# A nanobody against a Deinococcus HicA family toxin

The starting design is a nanobody (VHH) that sits across the helices and C-terminal tail of its target, a HicA family toxin from a Deinococcus type II toxin-antitoxin system. All structures and changes in binding described here are predicted, not measured.

Target sequence: MNRKAKLIAELLAFPTSMDFSDVQRVLEQHGFELRKVSGSHAIFTDGHLTLSIPTISGRVVKRTYLIQIAQALGLGGENE

Starting nanobody, numbered sequentially along the chain: EVQLVESGGGLVQAGGSLRLSCVASGIGASLYGMAWYRQPPGNERDWVATIFGSETAYADSVKGRFTVSRDNAKNTLYLQMNSLEPEDTATYYCWDIYKDIWGQGTLVTVSS

Co-folded model of the target and the binder:
């Protein structure tokens, strides 16, 4: 199985939490780069959109933010 | 408020097929982000499939055998289950991802 597809499937399961390293990899696969970590927040940008993603101790990202990430990546499509 | 009601579960022999339905009703009902989970007897609830906008995703254990879809005109989410195995025995739940609302479940039993 394609590792990129596997990470997207994990994200779209919308688990209670997801490891930050896996979230970072998904974001990087979609053109985002980690700019900095400010406290418990990781700041990503693709040059157009900036995402401030709260983490728990830099280790995990909770479900509510996984949903926001999926939307930001356009995984559900556009015209809402 | 939104309510989800699953149906279509039952007893089926291994190798058989079933189609589960999940009807959404109430003010603000939407099928944009929906998932199927299942709970095997004595186990935790496991992810099965998601439909999120135009995207679909499946657990490895069901990929190629199960298909999630929706009919927005009927406010109904479907799970087509083919090539069923005894390990697919579980109570199946639909989940509204945005509203964090679950249905009551429908029992699927696959006999060998």
């Amino acid at each position: 199985m394609n590792r990129k597809a596997k990470l997207i499937a994990e994200l779209l399961a919308f688990p209670t939490s997801m490891d930050f390293s896996d979230v970072q990899r998904v974001l990087e696969q979609h053109g985002f780069e980690l700019r900095k970590v400010s406290g418990s927040h990781a700041i990503f940008t693709d040059g157009h959109l900036t995402l401030s993603i709260p983490t728990i101790s830099g280790r995990v990202v909770k479900r509510t933010y996984l949903i926001q990430i999926a939307q930001a990546l356009g995984l559900g499509g556009e015209n809402e | 408020e939104v309510q989800l009601v699953e149906s279509g579960g039952g007893l089926v022999q291994a190798g058989g097929s079933l189609r589960l339905s999940c009807v959404a009703s109430g003010i603000g009902a939407s099928l944009y982000g929906m998932a199927w989970y299942r709970q095997p007897p004595g186990n935790e609830r496991d992810w099965v499939a998601t439909i999120f906008g135009s995207e679909t995703a499946y657990a490895d254990s069901v990929k190629g055998r199960f298909t999630v879809s929706r009919d927005n005109a009927k406010n109904t989410l479907y799970l087509q289950m083919n090539s069923l195995e005894p390990e697919d025995t579980a109570t199946y739940y639909c989940w509204d991802i945005y509203k964090d609302i679950w249905g009551q479940g429908t029992l699927v039993t696959v006999s060998s």

In the binder's CDR2, Phe52 lies among target Leu12, Phe14, Ala70, Gln71 and Gly76, while Ser54 and Glu55 run beside the tail. Binder Thr50 and Tyr37 hydrogen-bond to the backbone of target Leu12 and Ala13, respectively, and framework Trp47 covers target Ala9 and Ala13. From CDR3, Trp95, Ile97 and Tyr98 meet a patch formed by target Phe14, Arg63, Ile67 and Gln71.

## The aromatic contacts around target Phe14

The first design has phenylalanine in place of binder Trp95, which rests against target Phe14 and Arg63. Per the model, binding moves neither up nor down to any clear degree, and the starting design stays the running best. The smaller ring still meets Arg63 but no longer reaches Phe14. Nearby, binder Thr50 picks up target Phe14 and binder Phe52 lets go of target Leu12, so the gains and losses may roughly cancel.

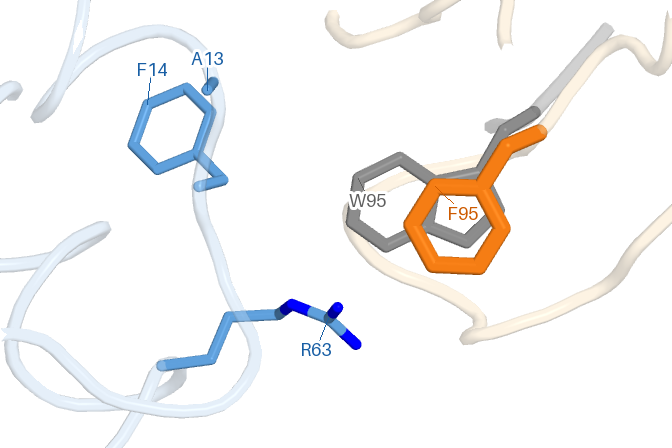
Phenylalanine (orange) in place of binder Trp95 (gray), with target Ala13, Phe14 and Arg63 in blue. In every panel, a dashed line is a polar contact in that particular model; only those that persist from model to model count as bonds in the text.

The next design combines isoleucine in place of binder Phe52 with glutamate in place of Tyr98. The former ring sits between target Leu12, Phe14 and Ala70; the latter touches target Ile67 and hydrogen-bonds to Gln71. In this variant, predicted recognition of the target is far poorer. The nanobody cannot be placed reliably, so its new contacts are unknown. Removing a central ring and putting a charge beside a nonpolar patch could both contribute.

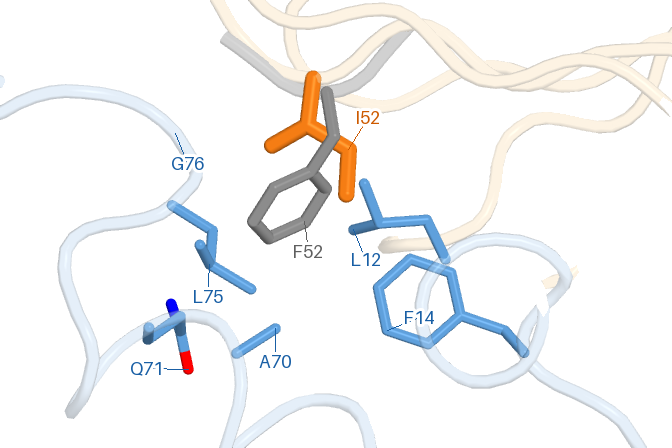
Isoleucine in place of binder Phe52, overlaid on the earlier pose with target Leu12, Phe14, Ala70 and Gln71.

Proline in place of binder Phe52 changes only the residue in that hollow by target Leu12 and Phe14. With this edit applied, binding is expected to be greatly reduced. No dependable arrangement of the complex emerges. Proline probably leaves much of the ring's space empty, and it may also distort the CDR2 backbone.

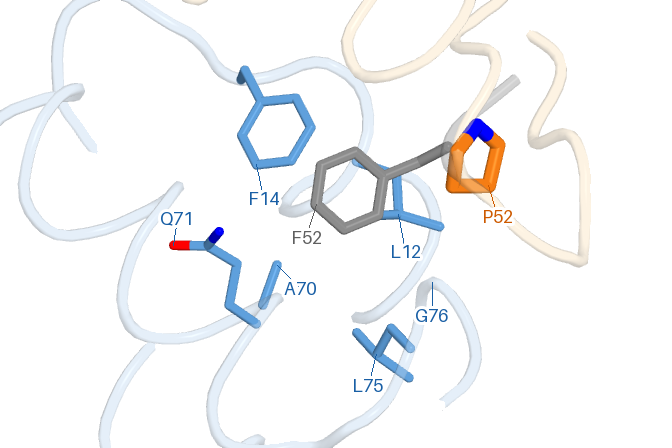
Proline in place of binder Phe52, overlaid on the earlier pose with target Leu12, Phe14, Ala70 and Gly76.

## The target's tail and the adjoining hollow

One design pairs phenylalanine in place of binder Tyr32, which touches target Glu80, with arginine in place of binder Ser54, whose backbone hydrogen-bonds to that of target Gly76. What the pair does is boost predicted binding, and both edits enter the running best. Phe32 lies against target Asn79, and Arg54 keeps the backbone bond. A positive charge may suit a tail carrying Glu78 and Glu80, but no salt bridge appears, and the contacts do not reveal which edit helps.

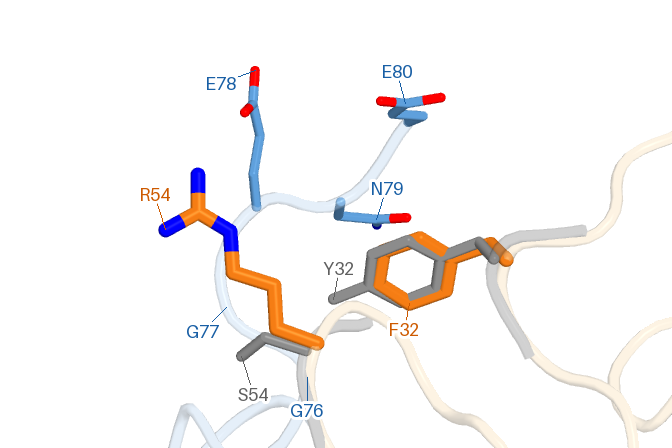
Phenylalanine in place of binder Tyr32 and arginine in place of Ser54, beside target Gly76 through Glu80.

Isoleucine in place of binder Phe52 now comes alone, replacing a ring that contacts target Leu12, Phe14, Ala70 and Gly76. Its computed effect on binding is strongly detrimental. The model finds no trustworthy fit, even with binder Tyr98 intact. Being hydrophobic is apparently not enough here: a short, branched side chain probably cannot span the hollow as a flat ring does.

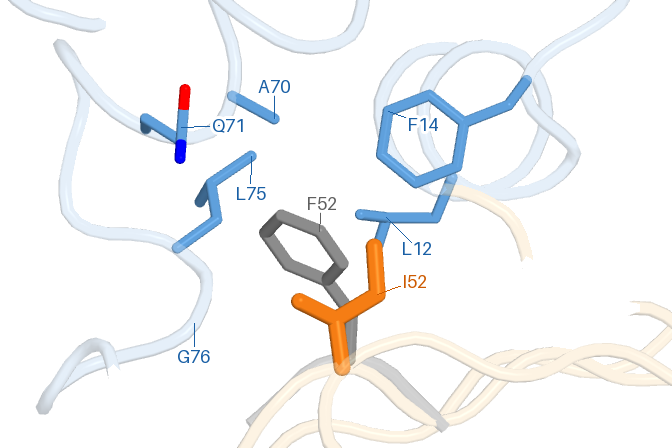
Isoleucine in place of binder Phe52, superimposed on the earlier pose near target Leu12, Phe14, Ala70 and Leu75.

Another design has methionine in place of the same Phe52 and leucine in place of binder Ala57, which in the starting design faces target Ala9 and Leu12. Per the model, binding moves sharply downward relative to the running best. The placement is too uncertain to give contacts. Flexible methionine may be a poor substitute for a rigid ring, and leucine may crowd the target helix.

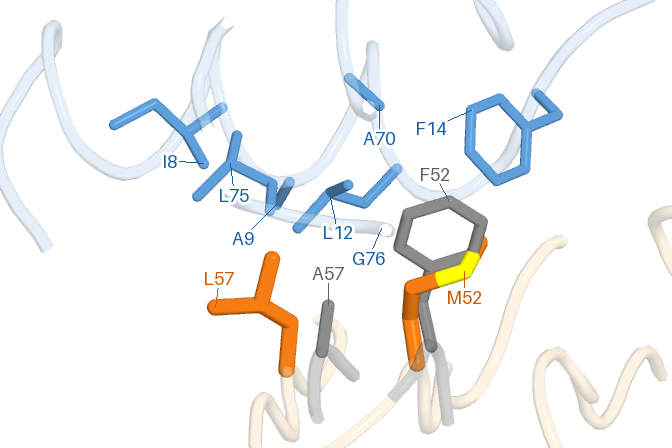
Methionine in place of binder Phe52 and leucine in place of Ala57, with target Ala9, Leu12, Phe14 and Ala70.

## The Ile67 patch and the loops facing the tail

In CDR3, asparagine in place of Ile97 comes with histidine in place of Tyr98. The isoleucine covers target Phe14 and Ile67, and the tyrosine meets target Ile67 and Gln71. In this variant, modelled recognition is much poorer. No convincing complex forms in the prediction. Both replacements are more polar, so a plausible cause is the loss of nonpolar cover over target Ile67.

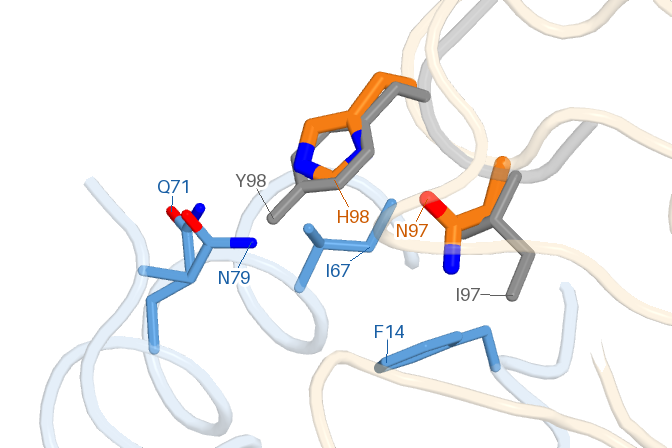
Asparagine in place of binder Ile97 and histidine in place of Tyr98, with target Phe14, Ile67 and Gln71.

Tryptophan in place of binder Phe32 enlarges the CDR1 ring that touches target Asn79. With this edit applied, predicted binding is more or less maintained, and the running best keeps phenylalanine. The indole contacts target Gly76 instead, which suggests that one contact with the tail is traded for another of similar value.

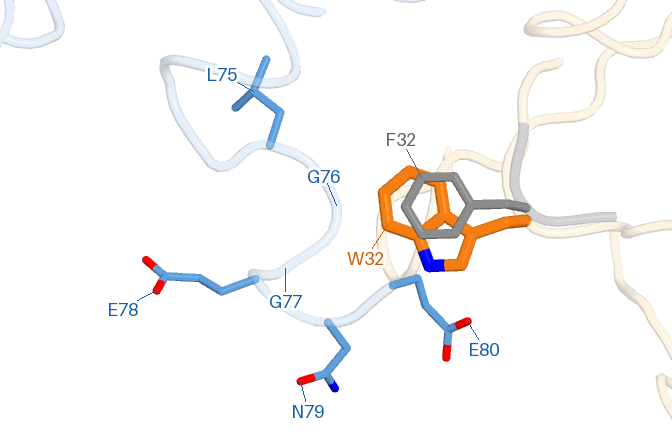
Tryptophan in place of binder Phe32, alongside target Leu75 through Glu80.

Glycine in place of binder Phe32 removes the ring next to target Asn79, while leucine in place of binder Gly53 adds a side chain where the loop only grazes target Gly76. What these edits do is reduce predicted binding. Gly32 has no lasting contact with the target. Binder Leu53 and Glu55 now lean on target Gly76, but binder Tyr98 loses its packing against target Gln71. The added contacts seem not to repay the missing ring or the loop's lost glycine.

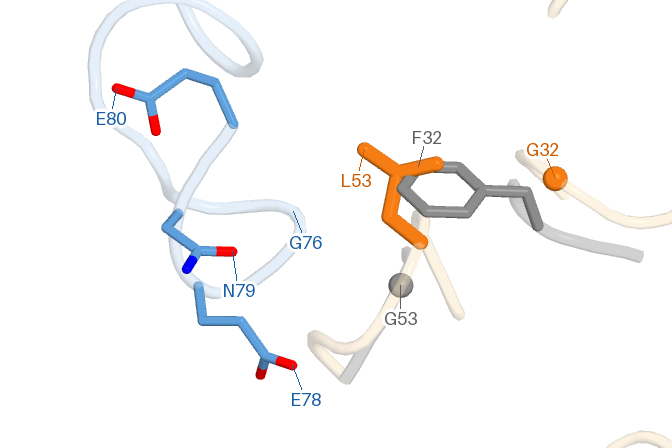
Glycine in place of binder Phe32 and leucine in place of Gly53, with target Gly76, Glu78, Asn79 and Glu80.

Next come asparagine in place of binder Phe52, in the hollow by target Leu12 and Phe14, and phenylalanine in place of binder Tyr98, the hydrogen-bond partner of target Gln71. Their predicted effect on binding is severely detrimental. The nanobody's position is left unresolved. A small amide in a nonpolar hollow is a likely cause, in line with the earlier edits there, though the lost hydroxyl may add to it.

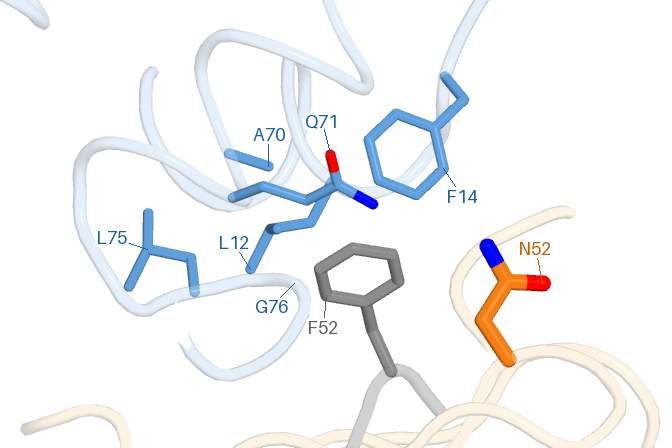
Asparagine in place of binder Phe52, among target Leu12, Phe14, Ala70 and Gly76.

Phenylalanine in place of binder Tyr98 is then paired with glycine in place of binder Glu55, which lies against target Leu75. Per the model, binding moves downward. Phe98 keeps target Ile67 but loses Gln71, hydrogen bond included, and Gly55 only brushes target Leu75 and Gly76. Either loss could account for the result, and glycine may also loosen the loop.

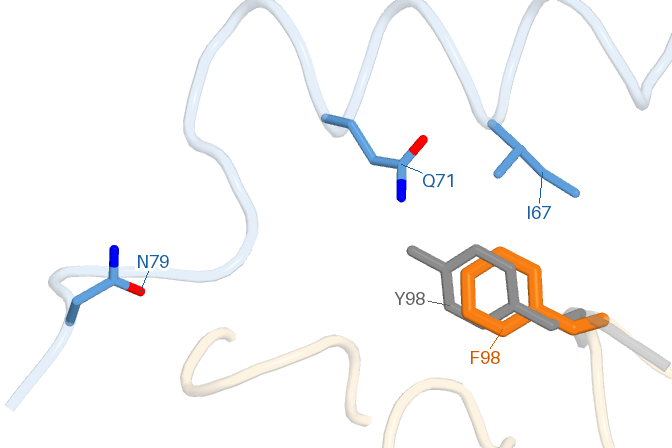
Phenylalanine in place of binder Tyr98, with target Ile67, Gln71 and Asn79.

## CDR2 between target Leu12 and Gly76

Phenylalanine in place of binder Gly53 puts a ring at a position in only faint contact with target Gly76. In this variant, predicted recognition is poorer. The ring reaches target Gly76 and Glu80, so the contacts alone do not explain the decline. Together with the Leu53 design, this suggests that the turn needs glycine's backbone freedom or its small size.

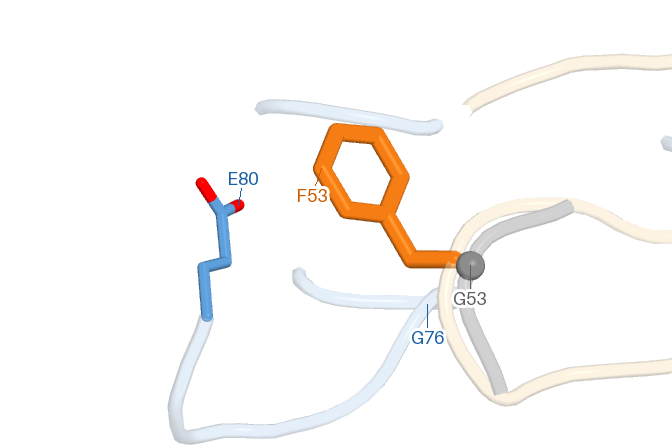
Phenylalanine in place of binder Gly53, next to target Gly76 and Glu80.

Leucine in place of binder Thr50 replaces a residue that both touches target Leu12 and hydrogen-bonds to its backbone. With this edit applied, binding is expected to fall steeply. The model cannot settle on a bound arrangement. Leucine is larger and has no hydroxyl, so it probably forfeits the bond while crowding a close-fitting spot.

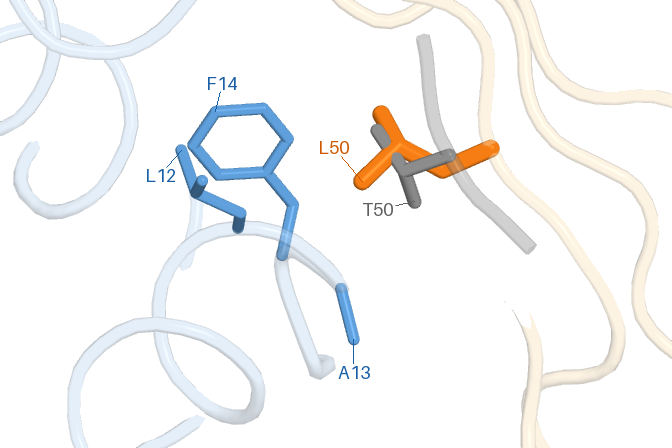
Leucine in place of binder Thr50, with target Leu12, Ala13 and Phe14.

Threonine in place of binder Glu55 puts a short, neutral side chain where a long, acidic one rests on target Leu75. What this edit does is boost predicted binding by a wide margin, and it joins the running best. Thr55 hydrogen-bonds to the backbone of Leu75. That bond may help hold the tail against CDR2, and shedding a negative charge near the tail's glutamates could help as well.

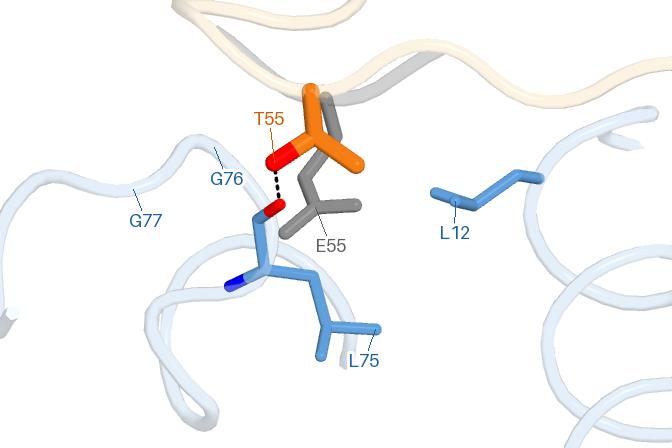
Threonine in place of binder Glu55, with target Leu12, Leu75, Gly76 and Gly77.

Threonine in place of binder Phe52 is combined with isoleucine in place of Ala57. At this stage the ring contacts target Leu12, Phe14, Ala70, Leu75 and Gly76, and the alanine touches target Leu12. The computed effect on binding is heavily detrimental. With no credible bound structure to inspect, the likely reading is that threonine underfills the hollow, while isoleucine may be too bulky against the helix.

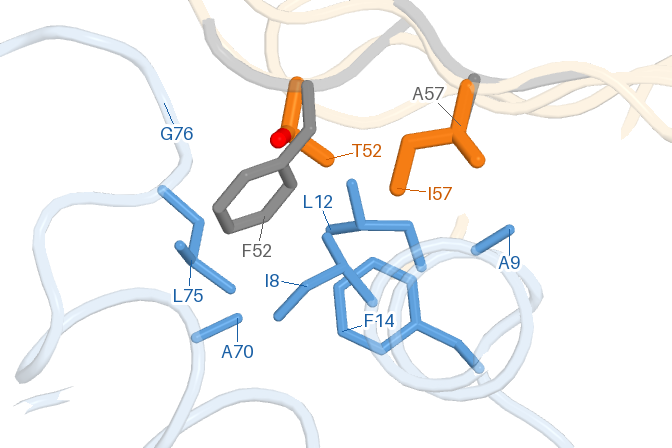
Threonine in place of binder Phe52 and isoleucine in place of Ala57, overlaid on the earlier pose with target Ala9, Leu12, Phe14 and Ala70.

## The surface shared by CDR2 and CDR3

Tyrosine in place of binder Phe52, in the same hollow, comes with valine in place of binder Ile97, which covers target Phe14 and Ile67. Per the model, binding moves upward, and this design becomes the running best. Tyr52 retains the ring's contacts and adds a hydrogen bond to the backbone of target Gln71, while Val97 still meets Phe14 and Ile67. The new bond is an attractive explanation, but neither edit is tested alone.

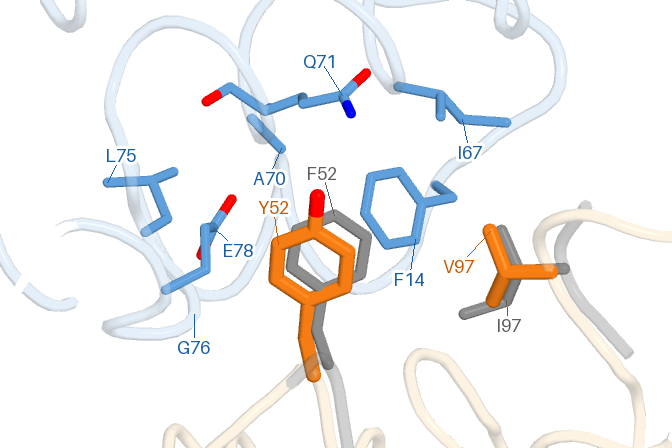
Tyrosine in place of binder Phe52 and valine in place of Ile97, with target Phe14, Ile67, Ala70 and Gln71.

Tryptophan in place of binder Tyr98 enlarges a ring that now rests on target Ile67. In this variant, modelled recognition is poorer. Trp98 makes only glancing contact with target Ile67 and Gln71, so the larger ring apparently cannot lie as closely against the helix.

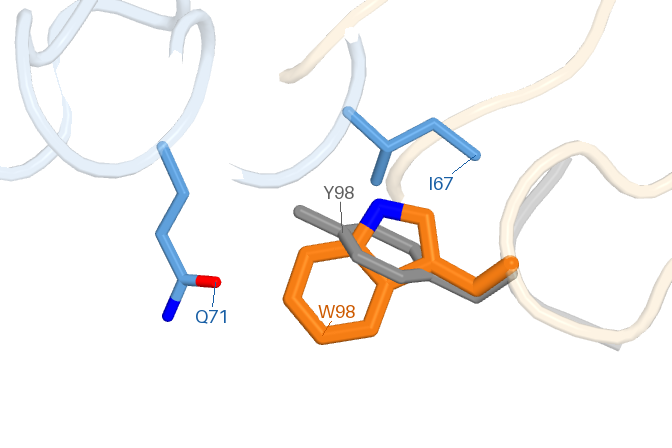
Tryptophan in place of binder Tyr98, with target Ile67 and Gln71.

Serine in place of binder Arg54 is paired with threonine in place of Val97. In the running best, the arginine hydrogen-bonds to the target backbone at Gly76 and Gly77, and the valine covers target Phe14 and Ile67. With these edits applied, predicted binding is greatly reduced. Ser54 keeps only the Gly76 bond, and Thr97 keeps only Phe14. Threonine is close to valine in shape, so its polarity may be at fault, as may the loss of arginine's bond and charge.

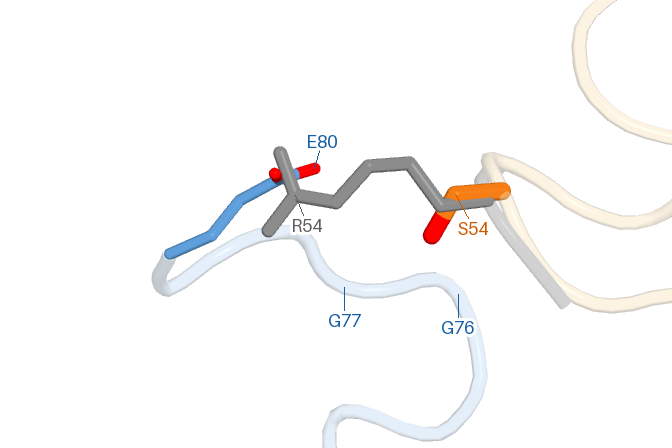
Serine in place of binder Arg54, with target Gly76, Gly77 and Glu80.

Asparagine in place of binder Phe32, which now just skims target Glu78, comes with valine in place of binder Thr50, the partner of the target's Leu12 backbone. The predicted effect on binding is strongly detrimental. Asn32 finds no stable partner. Val50 touches Leu12 without the hydrogen bond, and binder Ala57 loses its contact with Leu12. Since valine matches threonine in size, the missing hydroxyl is a likely cause, as with Leu50, although the CDR1 edit may share the blame.

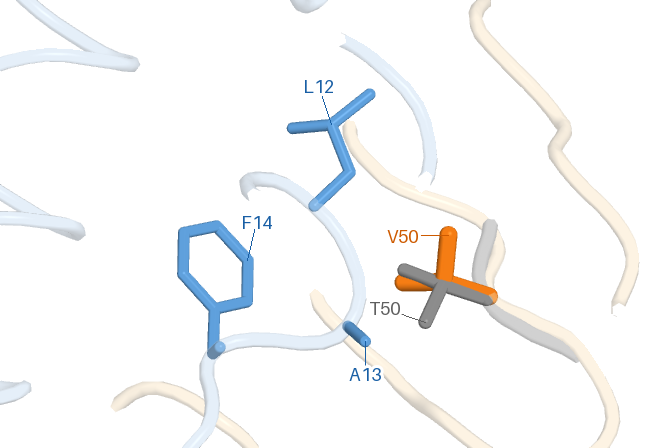
Valine in place of binder Thr50, with target Leu12, Ala13 and Phe14.

## The whole interface

The best design overall has this sequence: EVQLVESGGGLVQAGGSLRLSCVASGIGASLFGMAWYRQPPGNERDWVATIYGRTTAYADSVKGRFTVSRDNAKNTLYLQMNSLEPEDTATYYCWDVYKDIWGQGTLVTVSS

It differs from the start by carrying Phe32, Tyr52, Arg54, Thr55 and Val97. Its predicted binding is far better, and its interface is modelled with confidence.

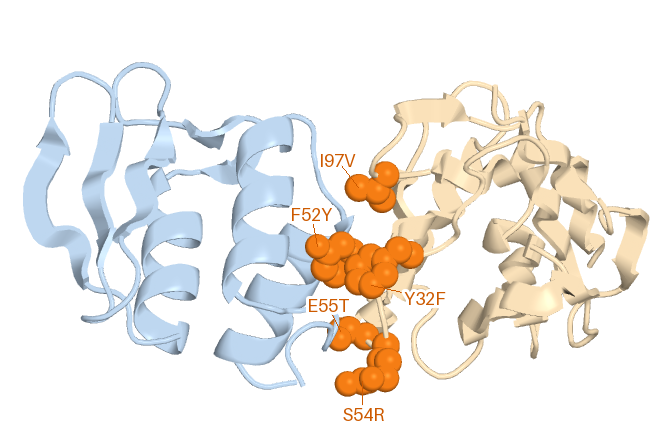
The final complex, with the target pale blue, the binder pale orange and side chains that differ from the start as orange spheres.

The predictions favor an aromatic ring at binder position 52, filling the hollow lined by target Leu12, Phe14, Ala70 and Leu75; tyrosine also reaches the backbone of target Gln71. Around it they favor hydrogen bonds to the target backbone: binder Thr50 to Leu12, Thr55 to Leu75, and Arg54 to Gly76 and Gly77. Threonine at 55 is the only edit predicted to improve binding on its own. Framework Tyr37 and Trp47 stay on target Ala13 in the best design, but neither is varied.

In CDR3, the favored designs keep a nonpolar valine or isoleucine at 97 and tyrosine at 98 over target Ile67. Binder positions 32 and 95 each tolerate more than one aromatic residue. The predictions argue against a nonaromatic residue at 52, a side chain without a hydroxyl at 50, bulk at 53 and tryptophan at 98. On the weaker evidence of paired edits, they also discourage polar residues at 97, larger ones at 57 and removing the ring at 32.